The target is NEQ431, a UPF0215 protein from Nanoarchaeum equitans. Its binding site spans loops, helices and strands, mixing hydrophobic and charged side chains.

Target sequence: MKKFARFIGIDDGYFVRNVHKKTKLIGAITKHTILDGVLSREITIDGDDVSEKIIDMIKNSNHYYQIRGIILYGITFAGFNIADVELIYKNLGLPIIIVMERPPKDIFYKAIEKYKPNGIELIKKAGPIYKTKTPFGYTYYQVYGIDKDTASNIINNLAIVSKIPEPARVAHMIARGVTKGDSSKPRAGGDSNPGPAG

The starting binder is an antibody Fv: VH: QVQLQESGPGLVKPSETLSLTCTVSGGSISDYYVHWVRQAPGKGLEWLGVIYYSGSTDYNTPFTSRLTISVDTSKNQFSLKLSSVTAADTAVYYCARDETVREYGSGYIWEGYFDYWGQGTLVTVSS VL: EIVLTQSPDFQSVTPKEKVTITCRASQSIGSYIHWYQQKPDQSPKLLIKYASESFSGIPSRFSGSGSGTDFTLTINSLEAEDAATYYCQQSNSWPYTFGQGTKLEIK

In silico complex, binder last:
């Protein structure tokens, strides 16, 4: 039955801080690795509304009772709009897996302390960062409402083209496509970022 | 491709203000940070500070009272001013690009490496 | 402030030899170390990012490894054009810091 389980991957779209006030929040629902639905909301850049928007988007969808887990592409959305995994879990009853390409740098935590100090508590609620090996390298993750070994298996079952699981990877591509007009990352010097392929 | 080019006076008198400009061409500056790094003759590299295109800055601690980094987004130009210079400030000054990267999701911060450097400009502090 | 200590400060090497340069951080920096090559009168050139990821266009003879506090840059089968000064740089914490450099010369 795990092969046919539905997951929702969540990510936000392109934005320019100090220019845009809002960006898109995308939920990509997959049946295993096949896209089965797309949900959208808007969230405030550097705001506090991402948790409410995630809850509203999922709870008011036709897919709510079929979704078995939430895969967040990082804990931050639209800059420093930080997900409250405890609140999300309490309202939806769904396990949460946060995925990322690398553990955060020390300077990221310093930036939160300086610019979004109430976000430190939200980050602490997400618990320790684990890593799991995939065919595409190490994926770093946190869990809420699910044990780390089960989450590792889910990540490996859903990571088929990159170390980021398909629900989150597809959510990212859709979010960038609808906000920037092209899901591809602008070409820079070399292959420096192992994030989702465009 | 992205190119960075430093410009400014090569000679500055002690106690005066060193002023340099970094002009960025071949891309939008909204997608990366510009750092300033210097190298005294025959010495290693020293990081001075960083500016984001929005004007946010972080400075290396010894320079916080003397250093100002600014940006003019309409000209794709970054500026460095170092006040009250001494002979110890004689160096080649570089501007360097640090691309923005997603951190822990959408918290855009620094990649942390410098993929493009200007050619550097020597500034000599001499009476 | 994170201090990066490179070893050796200087090495005279024969072409086609394997060269290893080390960089030790004063505290753990994960994999947030980067390696640069600087030839006389030139700007630094990025070789390796994130400890082990080769930058675009860099010859395959250059490789990096390590995590935490101990890092290495390896040049397999050194070429004459590799005579330069090599720097490690950390980006885990402010301020960014560089190692003191390792100068390679050809015998």
């Amino acid at each position: 039955m795990k092969k046919f389980a539905r997951f929702i991957g969540i990510d936000d779209g392109y934005f320019v801080r100090n220019v845009h006030k809002k960006t898109k929040l995308i939920g990509a629902i997959t049946k295993h690795t096949i896209l089965d639905g797309v949900l959208s909301r808007e969230i405030t850049i550097d705001g506090d509304d991402v948790s409410e928007k995630i809850i509203d988007m999922i709870k008011n969808s036709n897919h709510y009772y079929q979704i078995r887990g939430i895969i967040l592409y990082g804990i931050t959305f639209a800059g420093f709009n930080i997900a409250d995994v405890e609140l999300i879990y309490k309202n939806l009853g769904l396990p949460i897996i946060i995925v990322m390409e690398r553990p955060p740098k020390d300077i990221f935590y310093k930036a939160i302390e300086k610019y979004k100090p109430n976000g430190i508590e939200l980050i602490k609620k997400a618990g320790p960062i684990y890593k799991t090996k995939t065919p595409f390298g190490y994926t770093y993750y946190q869990v809420y409402g699910i044990d780390k070994d089960t989450a590792s298996n889910i990540i490996n079952n859903l990571a088929i083209v990159s170390k980021i699981p398909e629900p989150a990877r597809v959510a990212h591509m859709i979010a960038r496509g609808v906000t920037k007009g092209d899901s591809s990352k602008p070409r820079a010097g070399g292959d420096s970022n192992p994030g989702p392929a465009g | 491709q992205v190119q960075l080019q430093e410009s400014g006076p090569g000679l500055v008198k002690p106690s005066e203000t060193l002023s340099l400009t970094c002009t960025v061409s071949g891309g939008s500056i909204s997608d990366y940070y510009v750092h300033w790094v210097r190298q005294a003759p025959g010495k290693g590299l020293e990081w001075l500070g960083v500016i984001y295109y929005s004007g946010s800055t972080d400075y290396n601690t010894p320079f916080t009272s003397r250093l100002t980094i600014s940006v003019d987004t309409s000209k794709n130009q970054f500026s460095l001013k170092l006040s009250s210079v001494t002979a110890a400030d004689t160096a080649v000054y570089y501007c360097a690009r640090d691309e923005t990267v997603r951190e822990y999701g959408s918290g855009y911060i620094w990649e942390g490496y410098f993929d493009y450097w200007g050619q550097g400009t020597l500034v000599t502090v001499s009476s | 402030e994170i201090v990066l200590t490179q070893s050796p400060d200087f090495q005279s090497v024969t072409p086609k030899e394997k060269v290893t340069i080390t960089c030790r951080a004063s505290q753990s920096i994960g994999s947030y170390i980067h390696w640069y090559q600087q030839k006389p009168d030139q700007s630094p050139k990025l070789l390796i990012k994130y400890a082990s990821e080769s930058f675009s266009g860099i010859p395959s003879r250059f490789s990096g490894s390590g995590s935490g506090t101990d890092f290495t840059l390896t040049i397999n089968s050194l070429e004459a054009e590799d005579a330069a000064t090599y720097y490690c740089q950390q980006s885990n914490s402010w301020p960014y810091t560089f190692g003191q450099g390792t100068k390679l010369e050809i015998k």

Numbering runs sequentially along each chain. Every structure and outcome here comes from comparing computed models, not from measurement.

## Round 1: Heavy 100–102

If we put valine in place of heavy Thr100, threonine in place of heavy Val101 and lysine in place of heavy Arg102, does the binder hold on differently?

Prediction: Yes, far better.

Arg102 pairs with target Asp11 and rests against His172, whereas lysine only grazes the target here. Positions 100 and 101 make little contact before or after. The pose shifts, and the contacts don't explain the gain. All three mutations enter the parent sequence, our best design so far.

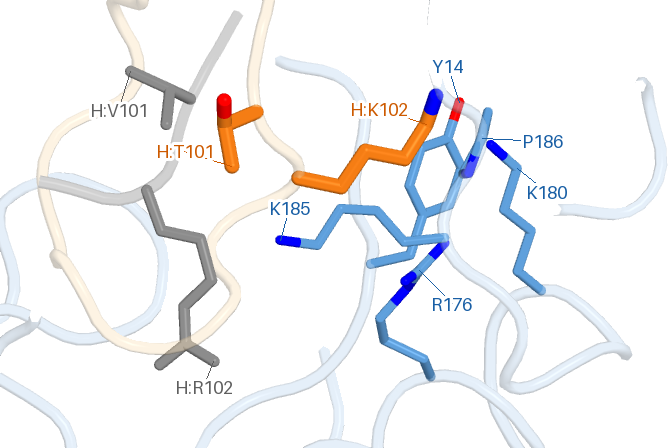
Heavy Lys102 and Thr101 (orange) replace arginine and valine (gray), near target Tyr14, Lys185 and Pro186 (blue). Only one of the repeated predictions is pictured each time, with dashes for its possible hydrogen bonds; some don't hold up in repeat predictions, and the text doesn't count them.

## Round 2: Heavy 54

Judge leucine in place of heavy Ser54: does binding drop?

Prediction: Yes, it drops.

Serine brushes target Asn18, while leucine finds no steady partner. The binder moves, gaining contacts with target Arg187 but parting heavy Tyr53 from target Val16, a possible cost. Serine stays.

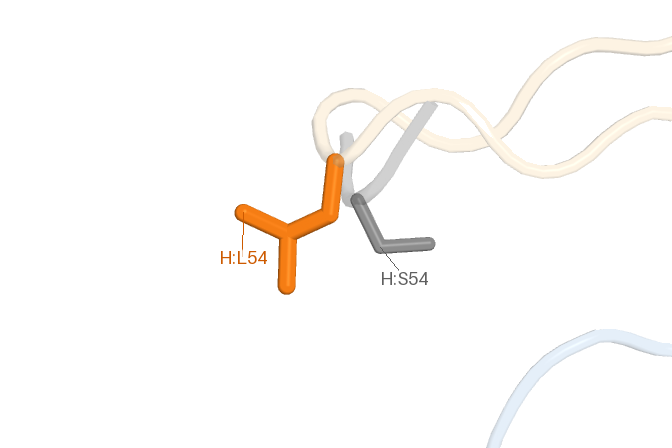
Leucine in place of heavy Ser54, with no target residue close enough to draw.

## Round 3: Heavy 110

Claim: phenylalanine in place of heavy Trp110 makes a better binder. Agree or disagree?

Prediction: Disagree; it's about equal.

The pose shifts and the ring meets target Asn193 instead of Ile107. The backbone hydrogen bond to target Lys105 survives, perhaps explaining the tolerance. The parent sequence stands.

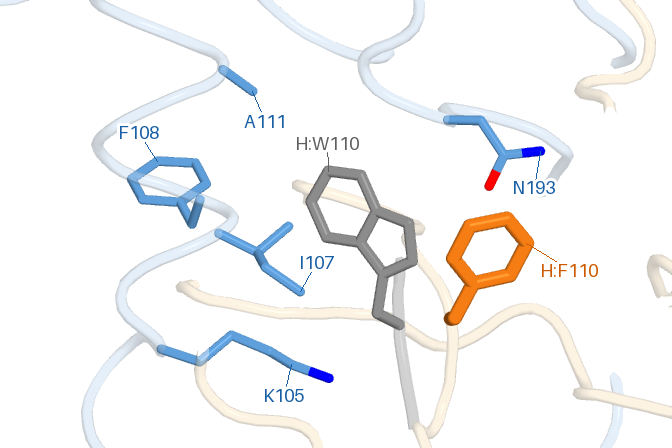
Phenylalanine in place of heavy Trp110, with target Lys105, Ile107 and Asn193.

## Round 4: Heavy 100, light 30 and 31

With threonine in place of heavy Val100, serine in place of light Gly30 and asparagine in place of light Ser31, is binding increased, decreased or unchanged?

Prediction: Decreased, sharply.

These previously unengaged positions now skim target Arg187 or Pro103. As the pose shifts, light Asn92 and Ser93 lose hydrogen bonds to target Asp106, which may contribute. No single mutation can be blamed, and none is kept.

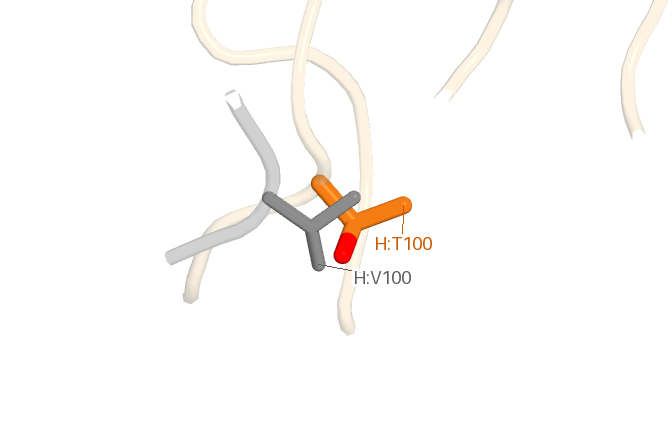
Threonine in place of heavy Val100, with no target residue near enough to show.

## Round 5: Heavy 30, 56 and 110

Does binding improve with threonine in place of heavy Ser30, aspartate in place of heavy Ser56 and phenylalanine in place of heavy Trp110?

Prediction: Yes.

Where Ser30 only grazes target Tyr14, threonine, with its extra methyl, settles against Val16. Position 56, previously free, now hydrogen-bonds to target Tyr115. Phe110 keeps the backbone bond to target Lys105 but leaves Ile107. Since it is neutral alone, the gain probably involves the other mutations. All three carry forward.

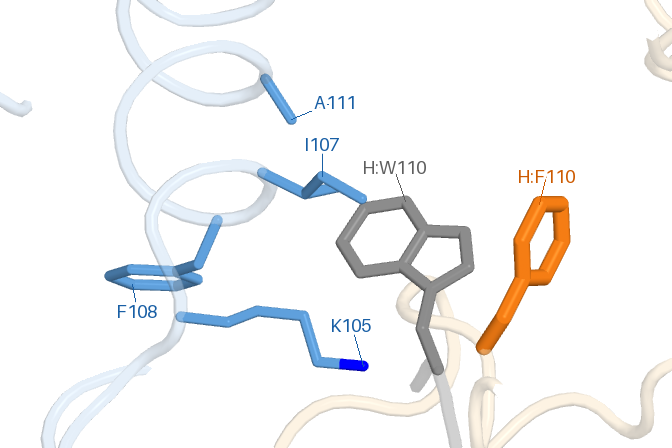
Phenylalanine in place of heavy Trp110, with target Lys105, Ile107 and Phe108.

## Round 6: Heavy 108

If we put tryptophan in place of heavy Tyr108, does the binder's hold change?

Prediction: Not really; much as before.

Tyrosine lies against target Arg17 and Phe80. The larger ring keeps Phe80 and trades Arg17 for Ile107, Phe108 and Ala111. Heavy Tyr104, Ile109 and Phe110 lose contacts in the shifted pose, possibly cancelling the benefit. Tyrosine stays.

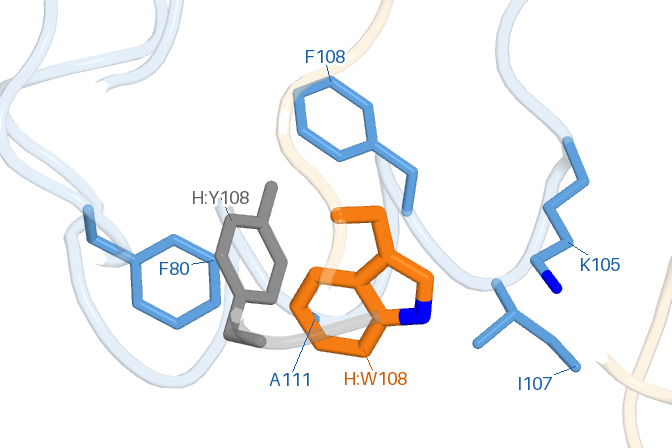
Tryptophan in place of heavy Tyr108, with target Phe80, Ile107, Phe108 and Ala111.

## Round 7: Heavy 102

Consider tyrosine in place of heavy Lys102: does binding drop?

Prediction: No, it holds steady.

In the current parent sequence, lysine forms a salt bridge with target Asp12. Tyrosine instead leans on target Tyr14 and Phe15, hydrogen-bonding to the latter's backbone. Aromatic contact appears to compensate for the charge pair. Lysine stays.

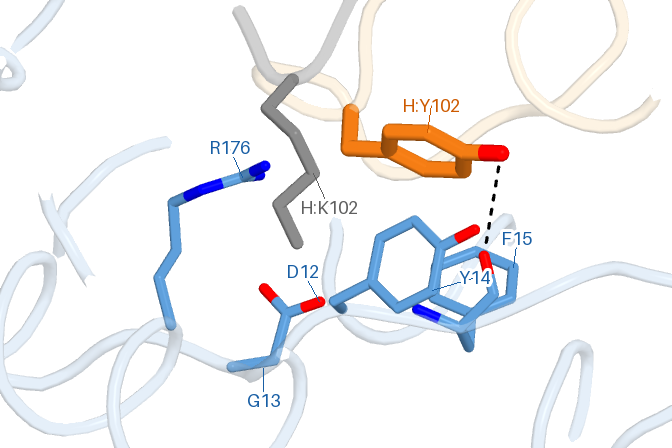
Tyrosine in place of heavy Lys102, with target Asp12, Tyr14 and Phe15.

## Round 8: Heavy 50, 58 and 108

Claim: tyrosine in place of heavy Val50, glutamate in place of heavy Asp58 and tryptophan in place of heavy Tyr108 beat the parent sequence. Agree?

Prediction: Disagree; it's about even.

Positions 50 and 58 remain off the target, and tryptophan inherits tyrosine's partners, target Arg17 and Phe80. The shifted pose brings heavy Tyr53 onto target Val16 but separates heavy Asp56 from target Tyr115, plausibly an even trade. Nothing is kept.

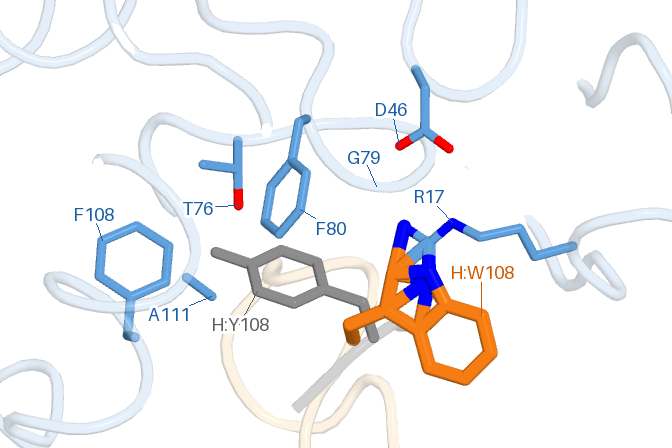
Tryptophan in place of heavy Tyr108, with target Arg17 and Phe80.

## Round 9: Heavy 58 and 108

With glutamate in place of heavy Asp58 and tryptophan in place of heavy Tyr108, is binding increased, decreased or unchanged?

Prediction: Essentially unchanged.

Position 58 still has no partner. Tryptophan adds target Tyr115 to Arg17 and Phe80, but heavy Asp56 loses its packing against that same tyrosine, so contact may simply be redistributed. The parent sequence stands.

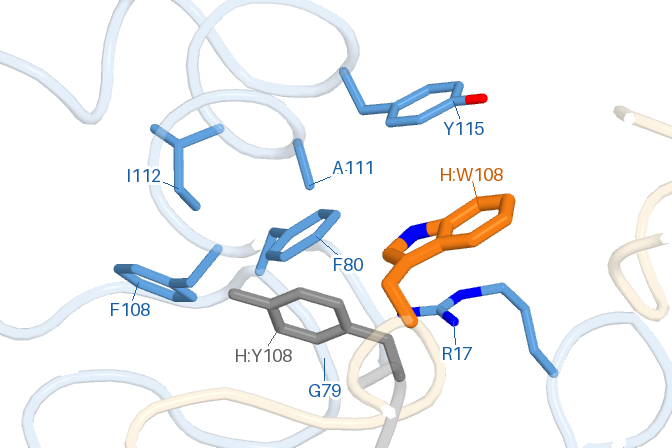
Tryptophan in place of heavy Tyr108, with target Arg17, Phe80 and Tyr115.

## Round 10: Heavy 30, 100 and 108

Does binding improve with serine in place of heavy Thr30, threonine in place of heavy Val100 and tryptophan in place of heavy Tyr108?

Prediction: No, it's roughly neutral.

Serine still meets target Val16, so threonine's methyl seems dispensable, and position 100 remains unengaged. Position 108 loses its steady contacts, perhaps offset by heavy Tyr53 engaging target Arg17. None carries forward.

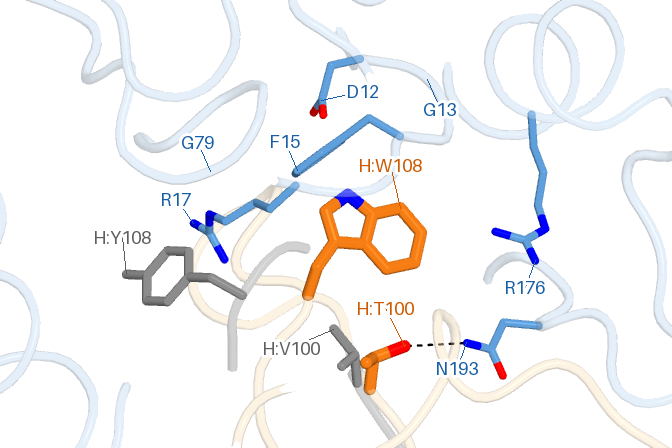
Heavy Trp108 and Thr100 replace tyrosine and valine, with target Phe15, Arg17 and Asn193.

## Round 11: Heavy 50, 54 and 108

If we put tyrosine in place of heavy Val50, threonine in place of heavy Ser54 and tryptophan in place of heavy Tyr108, does the binder hold on differently?

Prediction: Yes, slightly better.

Position 50 stays clear of the target, while 54 begins to brush target Asn18. Tryptophan again adds target Tyr115 to Arg17 and Phe80, and heavy Tyr104 gains a hydrogen bond to target Gln142. Both features also appear in the neutral round 9, so credit belongs to the combination. All three join the parent sequence.

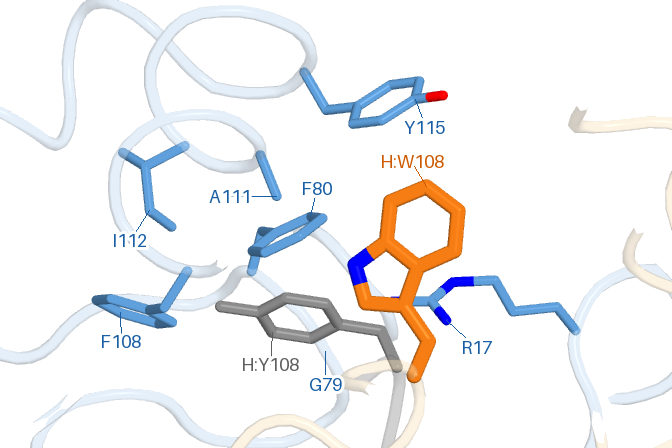
Tryptophan in place of heavy Tyr108, beside target Arg17, Phe80 and Tyr115.

## Round 12: Heavy 100 and 101, light 96

Judge glutamate in place of heavy Val100, valine in place of heavy Thr101 and phenylalanine in place of light Tyr96: does binding drop?

Prediction: Yes, it drops.

The heavy positions, previously free, now engage target Gly190 through Asn193. But the pose shifts: light 96 loosens from target Ile107, heavy Lys102 loses bonds to target Asp11 and Asp12, and heavy Asp56 loses its bond to target Tyr115. These losses may outweigh the additions. Nothing is kept.

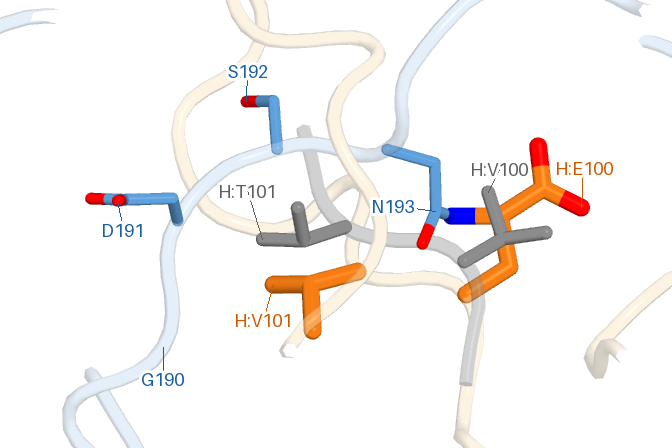
Heavy Val101 and Glu100 replace threonine and valine, beside target Gly190 through Asn193.

## Round 13: Glutamine at heavy 101

Claim: glutamate in place of heavy Val100, glutamine in place of heavy Thr101 and phenylalanine in place of light Tyr96 make a better binder. Agree?

Prediction: Disagree; it binds worse.

Glutamine gains a hydrogen bond to target Arg187's backbone, glutamate finds no partner, and phenylalanine retains target Ile107. In the altered pose, heavy Lys102 loses its bond to target Asp12's backbone and approaches Arg187, where like charges may repel. The parent sequence stands.

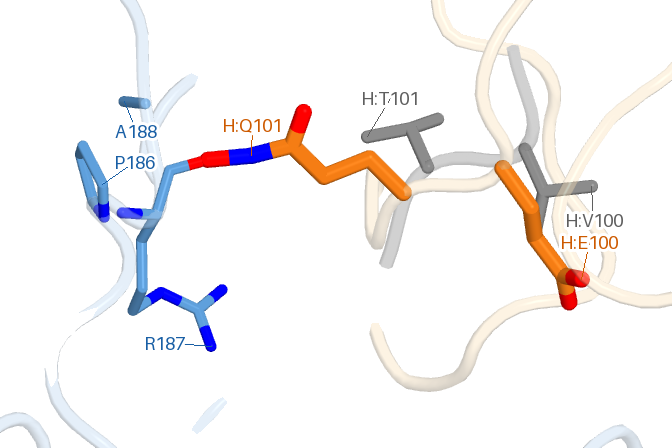
Heavy Gln101 and Glu100 replace threonine and valine, near target Pro186, Arg187 and Ala188.

## Round 14: Light 49

With threonine in place of light Lys49, is binding increased, decreased or unchanged?

Prediction: About unchanged.

This framework lysine pairs with target Asp191 and hydrogen-bonds to Gly190's backbone. Short, uncharged threonine does neither, though a new salt bridge between heavy Glu111 and target Arg187 may compensate. Lysine stays.

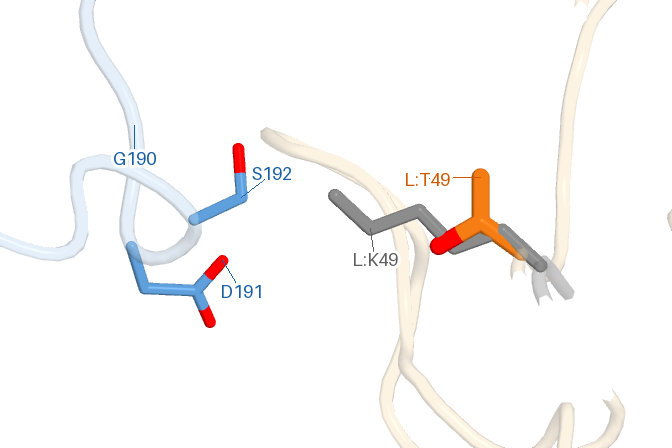
Threonine in place of light Lys49, with target Gly190, Asp191 and Ser192.

## What this target wants

The best design comes from round 11, with a confidently modelled interface and far better predicted binding than the start: VH: QVQLQESGPGLVKPSETLSLTCTVSGGSITDYYVHWVRQAPGKGLEWLGYIYYTGDTDYNTPFTSRLTISVDTSKNQFSLKLSSVTAADTAVYYCARDEVTKEYGSGWIFEGYFDYWGQGTLVTVSS VL: EIVLTQSPDFQSVTPKEKVTITCRASQSIGSYIHWYQQKPDQSPKLLIKYASESFSGIPSRFSGSGSGTDFTLTINSLEAEDAATYYCQQSNSWPYTFGQGTKLEIK

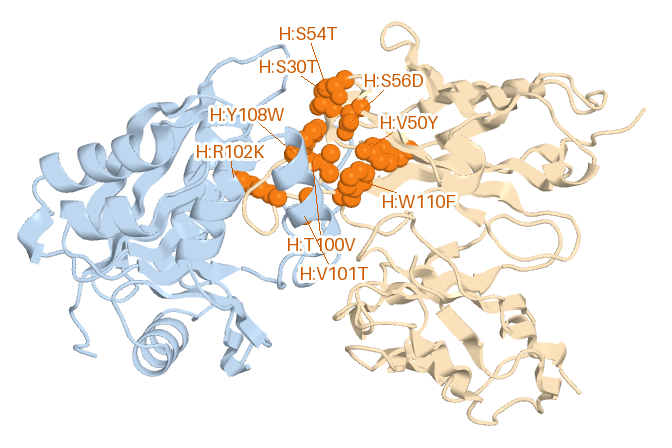
The final complex, with the target pale blue, the binder pale orange and mutated side chains as orange spheres.

The predictions favor an interface built around the third heavy-chain binding loop. Heavy Tyr104 nestles among target Ile75, Met100, Pro104 and Phe108, and heavy Ile109 also meets Phe108; neither position is tested by mutation. Heavy Trp108 covers target Arg17, Phe80 and Tyr115, while heavy Phe110 joins light Trp94 and Tyr96 around target Ile107. At heavy 108 and 110, either aromatic tried serves about equally.

Around this hydrophobic core, the models favor a small side chain at heavy 30 against target Val16, along with complementary charges. Acidic heavy Asp56 meets target Lys114 and Tyr115, and heavy Glu103 and light Glu53 pair with target Arg102. Heavy Lys102 reaches target Asp11 and Asp12, although tyrosine does about as well through other contacts.

The predictions disfavor leucine at heavy 54, heavy Glu100 with light Phe96 in both combinations tried, and the round 4 trio that loosens the light chain from target Asp106. Extra contacts along target Arg187 through Asn193 bring no dependable predicted gain, so they look like a poor reason to disturb existing ones.